# Side-chain substitutions in a nanobody directed at an olive S-protein homolog

The target was an S-protein homolog from olive (Olea europaea subsp. europaea): MGYKPIVYSKKFNINFVNDLSNPITVRCLRGDWTARTGVPPHGGVAQFSFDCKDRDKPPILAQMYTVDSYYDLSVDIDIQKGCKDCAERGCFWSVRQDGLYQLINGKWVKVGYWDPDR

The starting binder was a nanobody of 116 residues: EVQLVESGGGQVETGGSLRLSCQASGSVSKMLELAWFRQRPGKEREFVATILKHGGRITYGSSVKGRFTISRDNAKSTVYLQMNSLKPEDTAVYYCYALYRRVESWGQGTQVTVSS

The predicted pose of the binder on its target:
Amino acid sequence: MGYKPIVYSKKFNINFVNDLSNPITVRCLRGDWTARTGVPPHGGVAQFSFDCKDRDKPPILAQMYTVDSYYDLSVDIDIQKGCKDCAERGCFWSVRQDGLYQLINGKWVKVGYWDPDR
Amino acid sequence: EVQLVESGGGQVETGGSLRLSCQASGSVSKMLELAWFRQRPGKEREFVATILKHGGRITYGSSVKGRFTISRDNAKSTVYLQMNSLKPEDTAVYYCYALYRRVESWGQGTQVTVSS
Repeated sequence: MGYKPIVYSKKFNINFVNDLSNPITVRCLRGDWTARTGVPPHGGVAQFSFDCKDRDKPPILAQMYTVDSYYDLSVDIDIQKGCKDCAERGCFWSVRQDGLYQLINGKWVKVGYWDPDR
Repeated sequence: EVQLVESGGGQVETGGSLRLSCQASGSVSKMLELAWFRQRPGKEREFVATILKHGGRITYGSSVKGRFTISRDNAKSTVYLQMNSLKPEDTAVYYCYALYRRVESWGQGTQVTVSS
């Protein structure tokens, strides 16, 4: 069996910034694939990388929560959209007390609320 | 934990149709993700279709897009997969999947066999 040719493949990164005073867990799911990490408070960052050739994979669902929280934040990222929007510099979310923010054109825009909504 | 039970599998000729059902023990409207996956002989489990809670977004694998339709009936706590224009390469065990909060649940699978 010979080597497969090297195929240049585009990748994208998603980043979750913990702007809370407590640690959080970030968990990414895509079908039966999962990964998770603990993220230190006060600006700690979790990064996950995905291959753009995986365009027939389900959307990525990211969940963010603290150990003691009844509530979760979540966001879904379509692979094709991630490859279009997040390949060069990555995409960034900030986890805050009042919800989830995304960095869009240099500005933090609120995109989510702690679920259940309260 | 959500219990998922698939039904509706069976044998059908090429070009035929089948509808799979997945009965859930909890409210399907509260699931962050509802999906169908399949495992073809000798292959890894692969994505077929999903409904995401956020925005009701529906996504299909490229090999089934235009032929398969995922839907749900909240009153019956059921997820469906309508499979039309079936091909021999659709032969697989089909699995129902649900994500409720932080808990993933899988059904035991239902066999679909498409004869030429």

Numbering is sequential along each chain and follows no antibody scheme. All structures and changes in binding described here were computed, not observed experimentally.

The site comprised target strand residues, including R27, L29, L61, Q63, Y65, S74 and D76, and loop residues such as G31, D32, P58, P59, Y70 and Y71. Initially, the binder's L32 in CDR1 lay against target L61, CDR2 reached target P59, S74, D76 and D115, and CDR3 met target R27, Q63, Y65 and S69. Framework residues F37, F47 and W106 rested on the target's loops.

Each variant was made from, and compared with, the best design so far, termed the parent sequence. Substitutions were carried forward only when predicted binding improved.

## 1. Positions 54, 57 and 102

By the model's reckoning, changing H to N at position 54, R to H at 57 and R to W at 102 made a much weaker binder than the parent sequence. No reliable pose emerged. The binder's R57 had formed a salt bridge with target D76, which a shorter, mostly neutral histidine would struggle to replace. Its H54 had hydrogen-bonded to target S74, and its R102 had lain against target Y65.

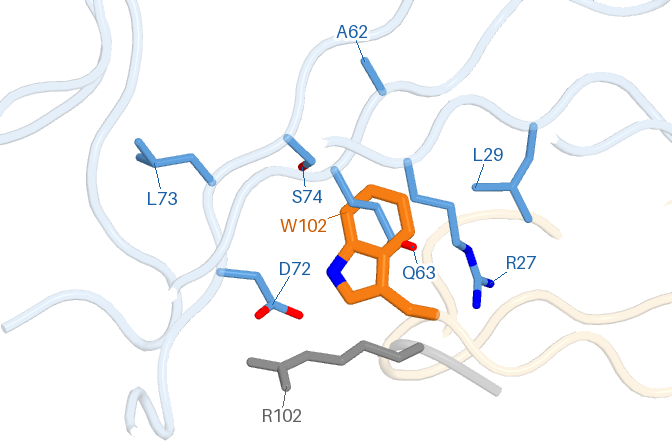
R to W at position 102, overlaid on the parent's pose near target R27, Q63 and D72, with the old side chain gray, the new one orange and target residues blue. In every panel, a dashed line is a polar contact in that particular model; the description keeps to bonds found in a majority of the models.

## 2. Positions 52, 57 and 102

Carrying L to H at position 52 and R to K at both 57 and 102, the binder was predicted to attach far less firmly. It could not be placed with confidence. Lysine preserved the charges but lacks arginine's flat, multiply hydrogen-bonding tip, while histidine made the side chain beside target P59 and D76 more polar. Either difference may have mattered.

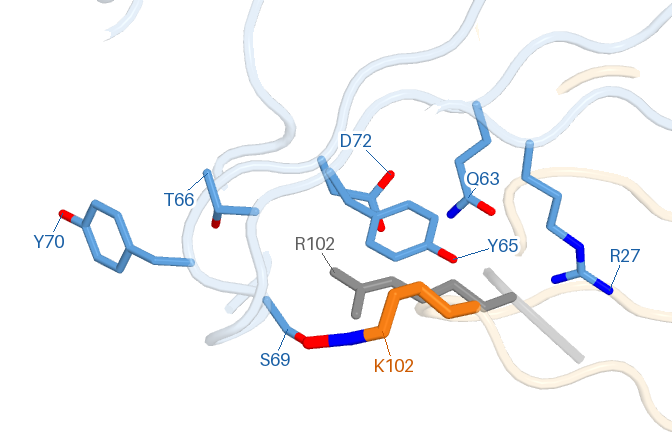
R to K at position 102, with target R27, Y65 and S69.

## 3. Positions 54, 101 and 104

After H to V at position 54, R to K at 101 and E to P at 104, the model indicated a large loss in affinity. The pose was uncertain. Valine could not reproduce the side-chain hydrogen bond to target S74. The binder's E104 had only grazed target R27 and L29, but proline restricts the backbone and may have distorted CDR3.

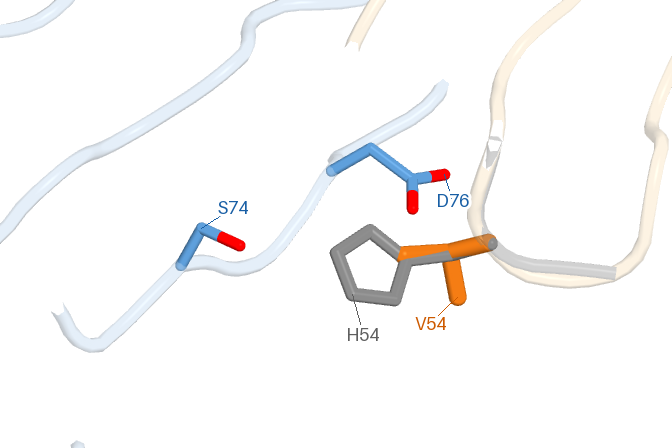
H to V at position 54, overlaid on the parent's pose beside target S74 and D76.

## 4. Positions 59, 97 and 101

Taken together, T to I at position 59, Y to N at 97 and R to M at 101 appeared strongly to disfavor binding in the model. No dependable pose resulted. The binder's T59 had rested on target P59, its Y97 had brushed target L29, and its R101 had made a backbone hydrogen bond with target Q63. These modest contacts did not identify a cause.

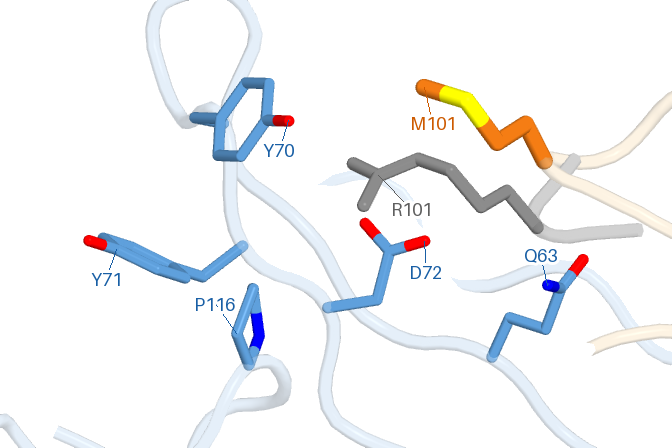
R to M at position 101, overlaid on the parent's pose near target Q63, Y70 and Y71.

## 5. Positions 54, 101 and 104

When H to K at position 54, R to K at 101 and E to P at 104 were tried, predicted binding dropped. The decline was milder than in variant 3, which differed only in having valine at 54. This suggested that lysine better suited the polar surroundings of target S74 and D76, although neither variant had a trustworthy pose.

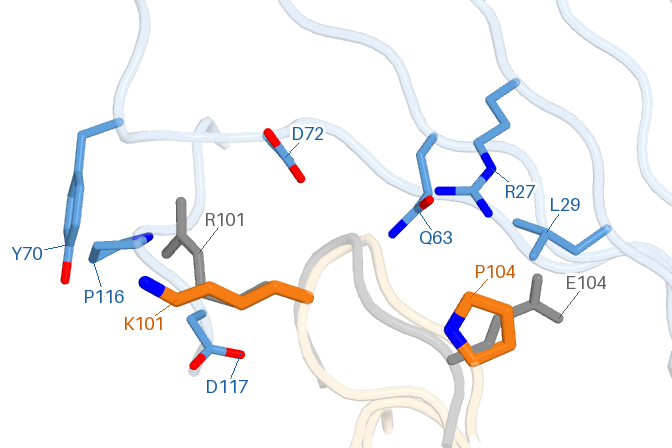
R to K at position 101 and E to P at 104, with target R27, L29, Q63 and D72.

## 6. Positions 33, 54 and 56

By the model's reckoning, changing E to Y at position 33, H to K at 54 and G to D at 56 made a much stronger binder. The binder's E33 had made no persistent contact, whereas Y33 packed against target L29, R30 and L61 and hydrogen-bonded to the backbone of target P59. An aromatic ring plausibly suited this leucine patch better than a carboxylate, though the substitution was not tested alone.

The binder's K54 only skimmed target S74, D76 and V111, and position 56 remained without steady contact. Elsewhere, binder Y97 and W106 gained packing on target G31, and binder R101 on target R118, while the salt bridge from binder K53 to target D115 disappeared. All three substitutions entered the parent sequence.

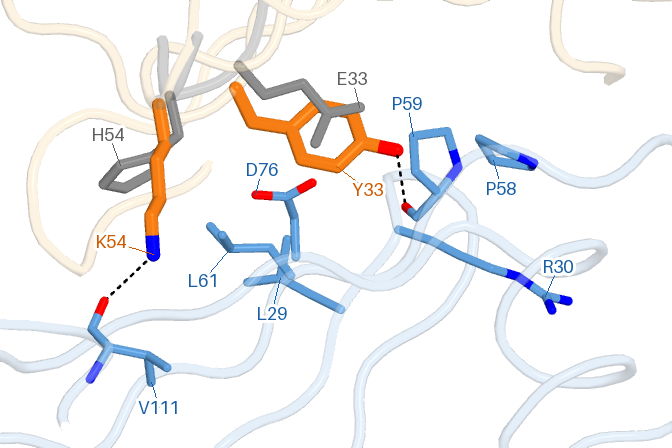
E to Y at position 33 and H to K at 54, with target L29, R30, P59, L61 and D76.

## 7. Positions 50, 52 and 101

Carrying T to E at position 50, L to V at 52 and R to Y at 101, the binder was expected to attach more firmly. Its R101 had sat close to the like charge of target R118. Y101 removed that potential repulsion, kept the backbone hydrogen bond with target Q63 and packed against target Y70 and Y71, a plausible contribution to the gain.

The binder's smaller V52 contacted target L61 instead of P59 and D76, while position 50 remained marginal to target P58 and P59. Binder L32 gained target Q63 and S74, and binder F47 gained target G31, although Y33 lost its hydrogen bond and F37 its packing. This variant became the parent sequence.

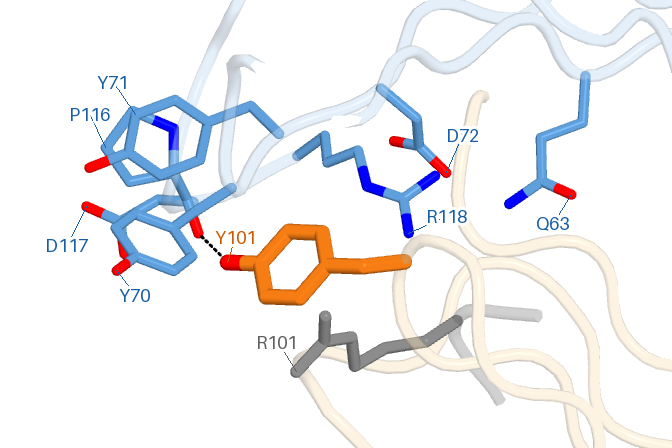
R to Y at position 101, with target Q63, Y70, Y71 and R118.

## 8. Positions 33, 99 and 101

After Y to P at position 33, L to G at 99 and Y to D at 101, computed affinity fell far below the parent's. No convincing pose remained. The substitutions removed rings that had met the target's leucines and tyrosines, along with the leucine covering target R27 and L29, probably sacrificing much nonpolar contact.

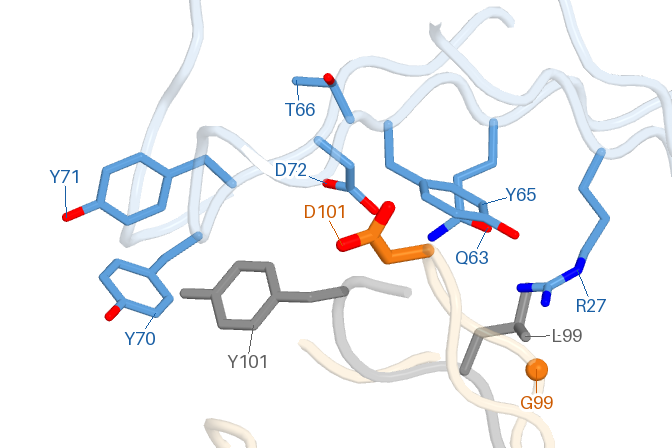
Y to D at position 101 and L to G at 99, overlaid on the parent's pose near target R27, Y70 and Y71.

## 9. Positions 53, 99 and 100

In combination, K to R at position 53, L to Y at 99 and Y to L at 100 were predicted to disfavor binding strongly. The pose was unresolved. Of the original binder residues, only L99 had packed substantially, against target R27 and L29. Tyrosine may have been too bulky there, although an indirect effect on loop shape was also possible.

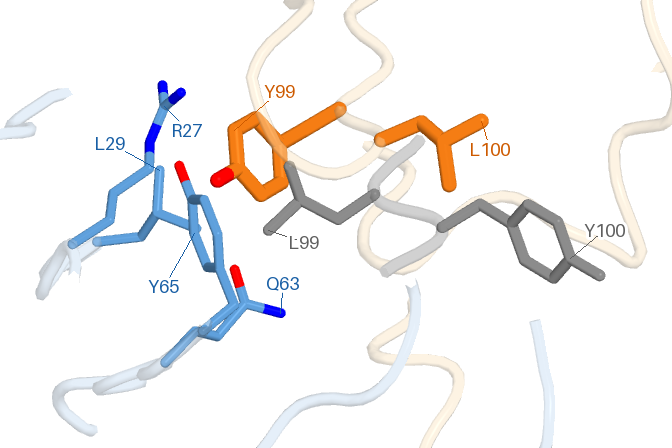
L to Y at position 99 and Y to L at 100, with target R27, L29 and Y65.

## 10. Positions 33, 101 and 102

With Y to D at position 33, Y to L at 101 and R to V at 102, modelled binding dropped sharply. The nanobody adopted a different pose: its D33 hydrogen-bonded to target Y65, its L101 met target P23, and its V102 lay on target G38, V39 and P40. Losing both aromatic rings may have undermined the former arrangement.

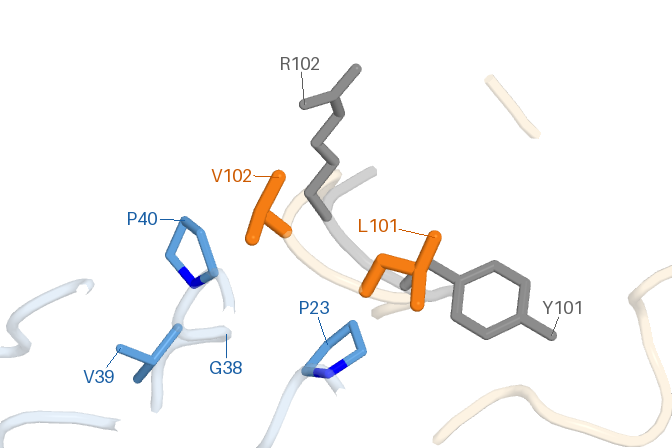
R to V at position 102 and Y to L at 101, with the parent overlaid on the variant's pose near target P23, G38, V39 and P40.

## 11. Positions 57, 101 and 104

By the model's reckoning, R to W at position 57, Y to S at 101 and E to W at 104 produced a far weaker binder. Its placement was uncertain. Tryptophan could not form the salt bridge with target D76, and serine offered little surface to target Y70 and Y71. Added bulk at binder position 104, previously just within reach of target R27 and R36, evidently did not compensate.

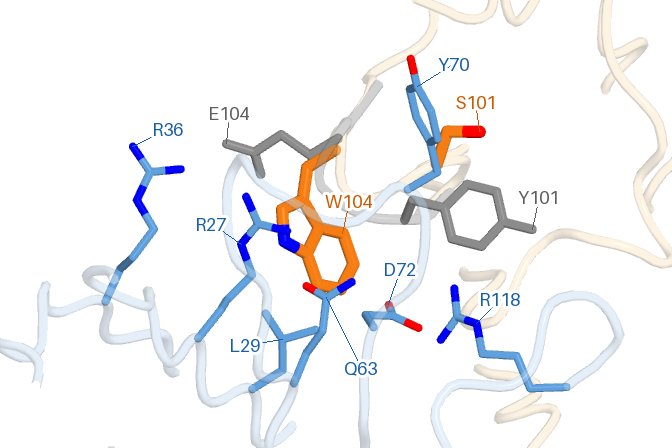
E to W at position 104 and Y to S at 101, overlaid on the parent's pose near target R27, R36 and Y70.

## 12. Positions 33, 59 and 97

Carrying Y to W at position 33, T to F at 59 and Y to L at 97, the binder was predicted to attach much less firmly. Its W33 still packed on target L29 and L61, and its F59 spread across target D56, K57, P58 and P59, where threonine had contacted P58. Binder L97 no longer brushed target L29.

Binder F37 gained target G31 and D32, and binder R102 a backbone hydrogen bond with target R27. However, binder F47 lost its hold on target D32, and binder L99 its packing on target R27. The larger rings may have shifted the interface, but these exchanges did not clearly explain so large a decline.

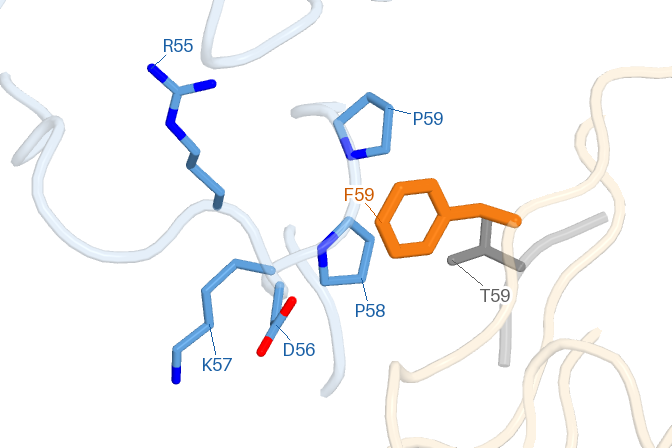
T to F at position 59, with target D56, K57, P58 and P59.

## 13. Positions 32, 59 and 99

After L to D at position 32, T to L at 59 and L to R at 99, the calculation showed a large loss in affinity. No reliable pose was found. Two packing leucines had become charged, which in the parent's geometry would put aspartate against target L61 and arginine beside target R27. Burial of charge and repulsion were both plausible penalties.

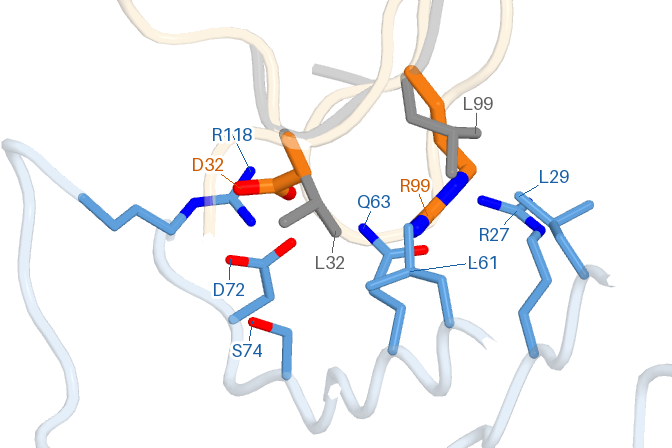
L to D at position 32 and L to R at 99, overlaid on the parent's pose near target R27, L29, L61 and Q63.

## 14. Positions 30, 101 and 102

Taken together, K to D at position 30, Y to V at 101 and R to W at 102 appeared highly unfavorable to predicted binding. The pose was indeterminate. Valine lacked the ring that had met target Y70 and Y71, tryptophan replaced a flexible chain against target Y65 and V67, and aspartate could have been repelled by target D117.

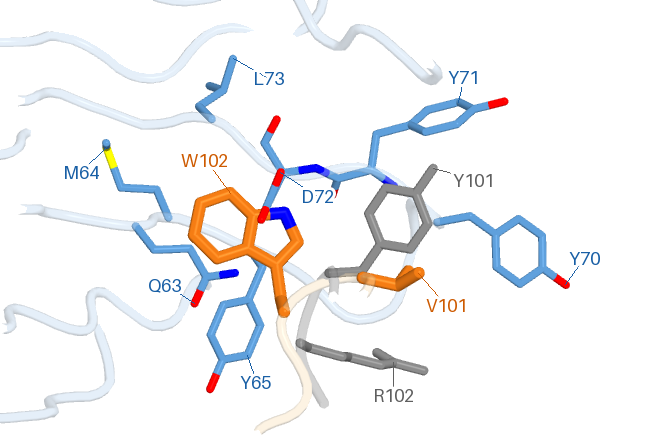
R to W at position 102 and Y to V at 101, overlaid on the parent's pose near target Y65, Y70 and Y71.

## 15. Positions 32, 57 and 104

When L to I at position 32, R to S at 57 and E to Y at 104 were tried, computed binding fell steeply. The model settled on no credible pose. Serine could not replace the salt bridge to target D76, and isoleucine, which branches nearer the backbone, may have fitted poorly against target L61, Q63 and S74.

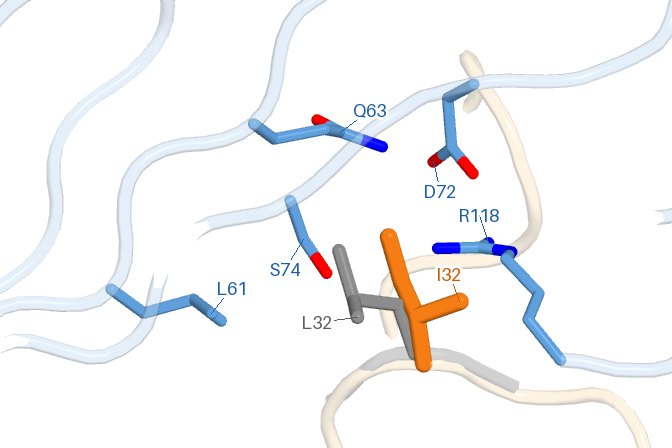
L to I at position 32, overlaid on the parent's pose near target L61, Q63 and S74.

## 16. Positions 30, 52 and 101

By the model's reckoning, K to S at position 30, V to L at 52 and Y to R at 101 gave a much weaker binder. It lacked a dependable pose. Reversing two substitutions from variant 7 removed the valine on target L61 and the ring on target Y70 and Y71. Yet binder L52 and R101 had been accommodated in variant 6, so the retained E50 or the new S30 probably also mattered.

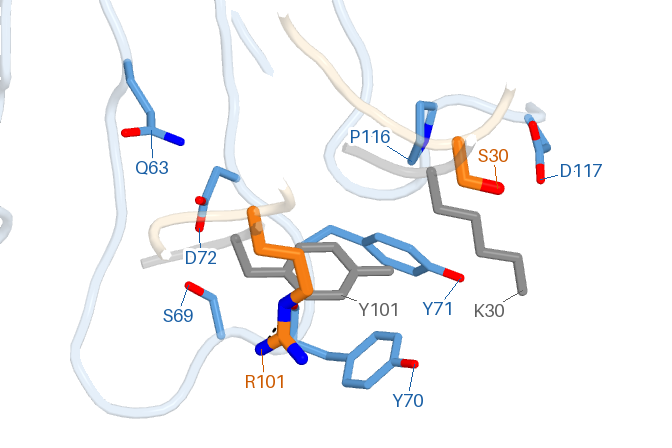
Y to R at position 101 and K to S at 30, with target Y70, Y71 and D117.

## 17. Positions 33, 57 and 99

Carrying Y to W at position 33, R to M at 57 and L to Q at 99, the binder was expected to attach far less firmly. No pose could be trusted. Methionine offered a long chain for target P59 but no charge for target D76, and glutamine brought a polar amide toward target L29.

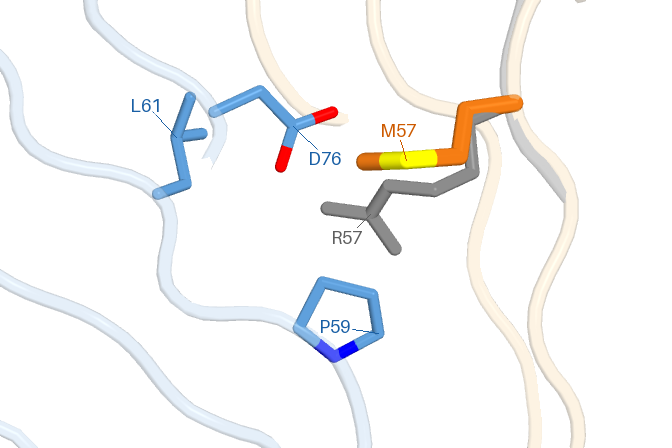
R to M at position 57, overlaid on the parent's pose near target P59, L61 and D76.

## 18. Positions 33, 100 and 102

After Y to F at position 33, Y to S at 100 and R to L at 102, predicted affinity was greatly reduced. The pose was again uncertain. Phenylalanine preserved the ring, and binder Y100 had made no steady target contact. Shortening the side chain against target Y65 and V67 may have contributed, but the contacts gave no clear explanation.

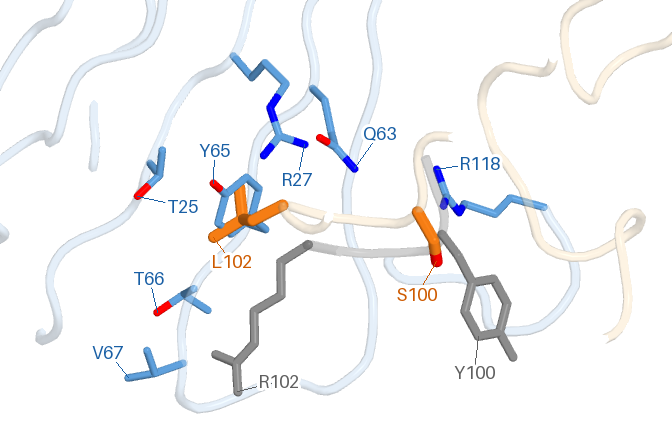
R to L at position 102 and Y to S at 100, overlaid on the parent's pose near target R27, Y65 and V67.

## 19. Positions 99, 101 and 102

Together, L to T at position 99, Y to I at 101 and R to D at 102 strongly disfavored binding in the model. The binder's T99 kept target R27 and hydrogen-bonded to Q63 but lost L29. Its I101 packed on target Y65, S69, Y70 and Y71, with its backbone hydrogen bond moving from target Q63 to R27. Its D102 kept target Y65 but not V67. Meanwhile, binder L32 lost target L61, Q63 and S74, suggesting that CDR3 had rearranged at the expense of CDR1.

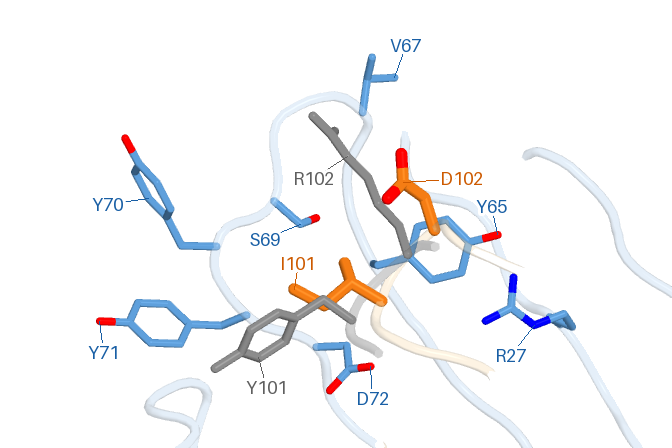
Y to I at position 101 and R to D at 102, with target R27, Y65, Y70 and Y71.

## The resulting design and the preferences of the site

Variant 7 was the best design overall, with a confidently modelled interface and much stronger predicted binding than the starting nanobody. It carried Y33, E50, V52, K54, D56 and Y101.

Its sequence was: EVQLVESGGGQVETGGSLRLSCQASGSVSKMLYLAWFRQRPGKEREFVAEIVKKGDRITYGSSVKGRFTISRDNAKSTVYLQMNSLKPEDTAVYYCYALYYRVESWGQGTQVTVSS

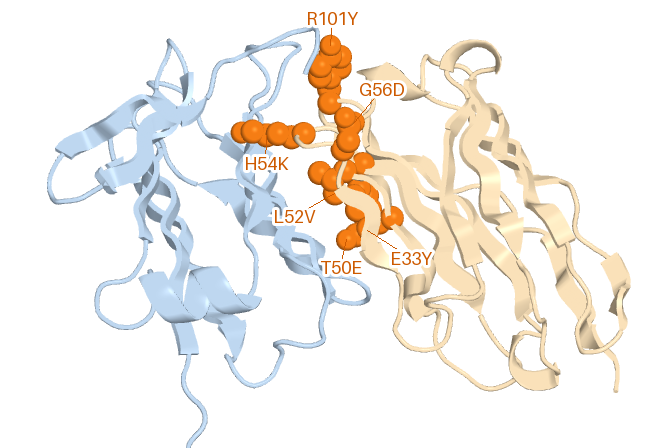
The final complex, with the target pale blue, the binder pale orange and side chains that differ from the start as orange spheres.

Because substitutions were made in groups, individual preferences remained inferences. The predictions favored nonpolar cover over the target's strands: binder L32, Y33 and V52 around target L61, and binder Y33 and L99 on target L29. They also favored tyrosine at binder position 101 against target Y70 and Y71, with arginine at 102 along target Y65 and V67. On the CDR2 side, the favored arrangement paired binder R57 with target D76, hydrogen-bonded binder K54 to the backbone of target S74, and kept the small binder T59 on target P58. Framework F47 supported it against target G31, D32 and P58.

The predictions argued against variants that put charge at binder positions 32, 33 or 99, removed the ring at 101, or replaced L99, R57 or R102, even conservatively. They favored side chains that fitted these patches together over extra bulk or local contacts gained at the cost of packing elsewhere.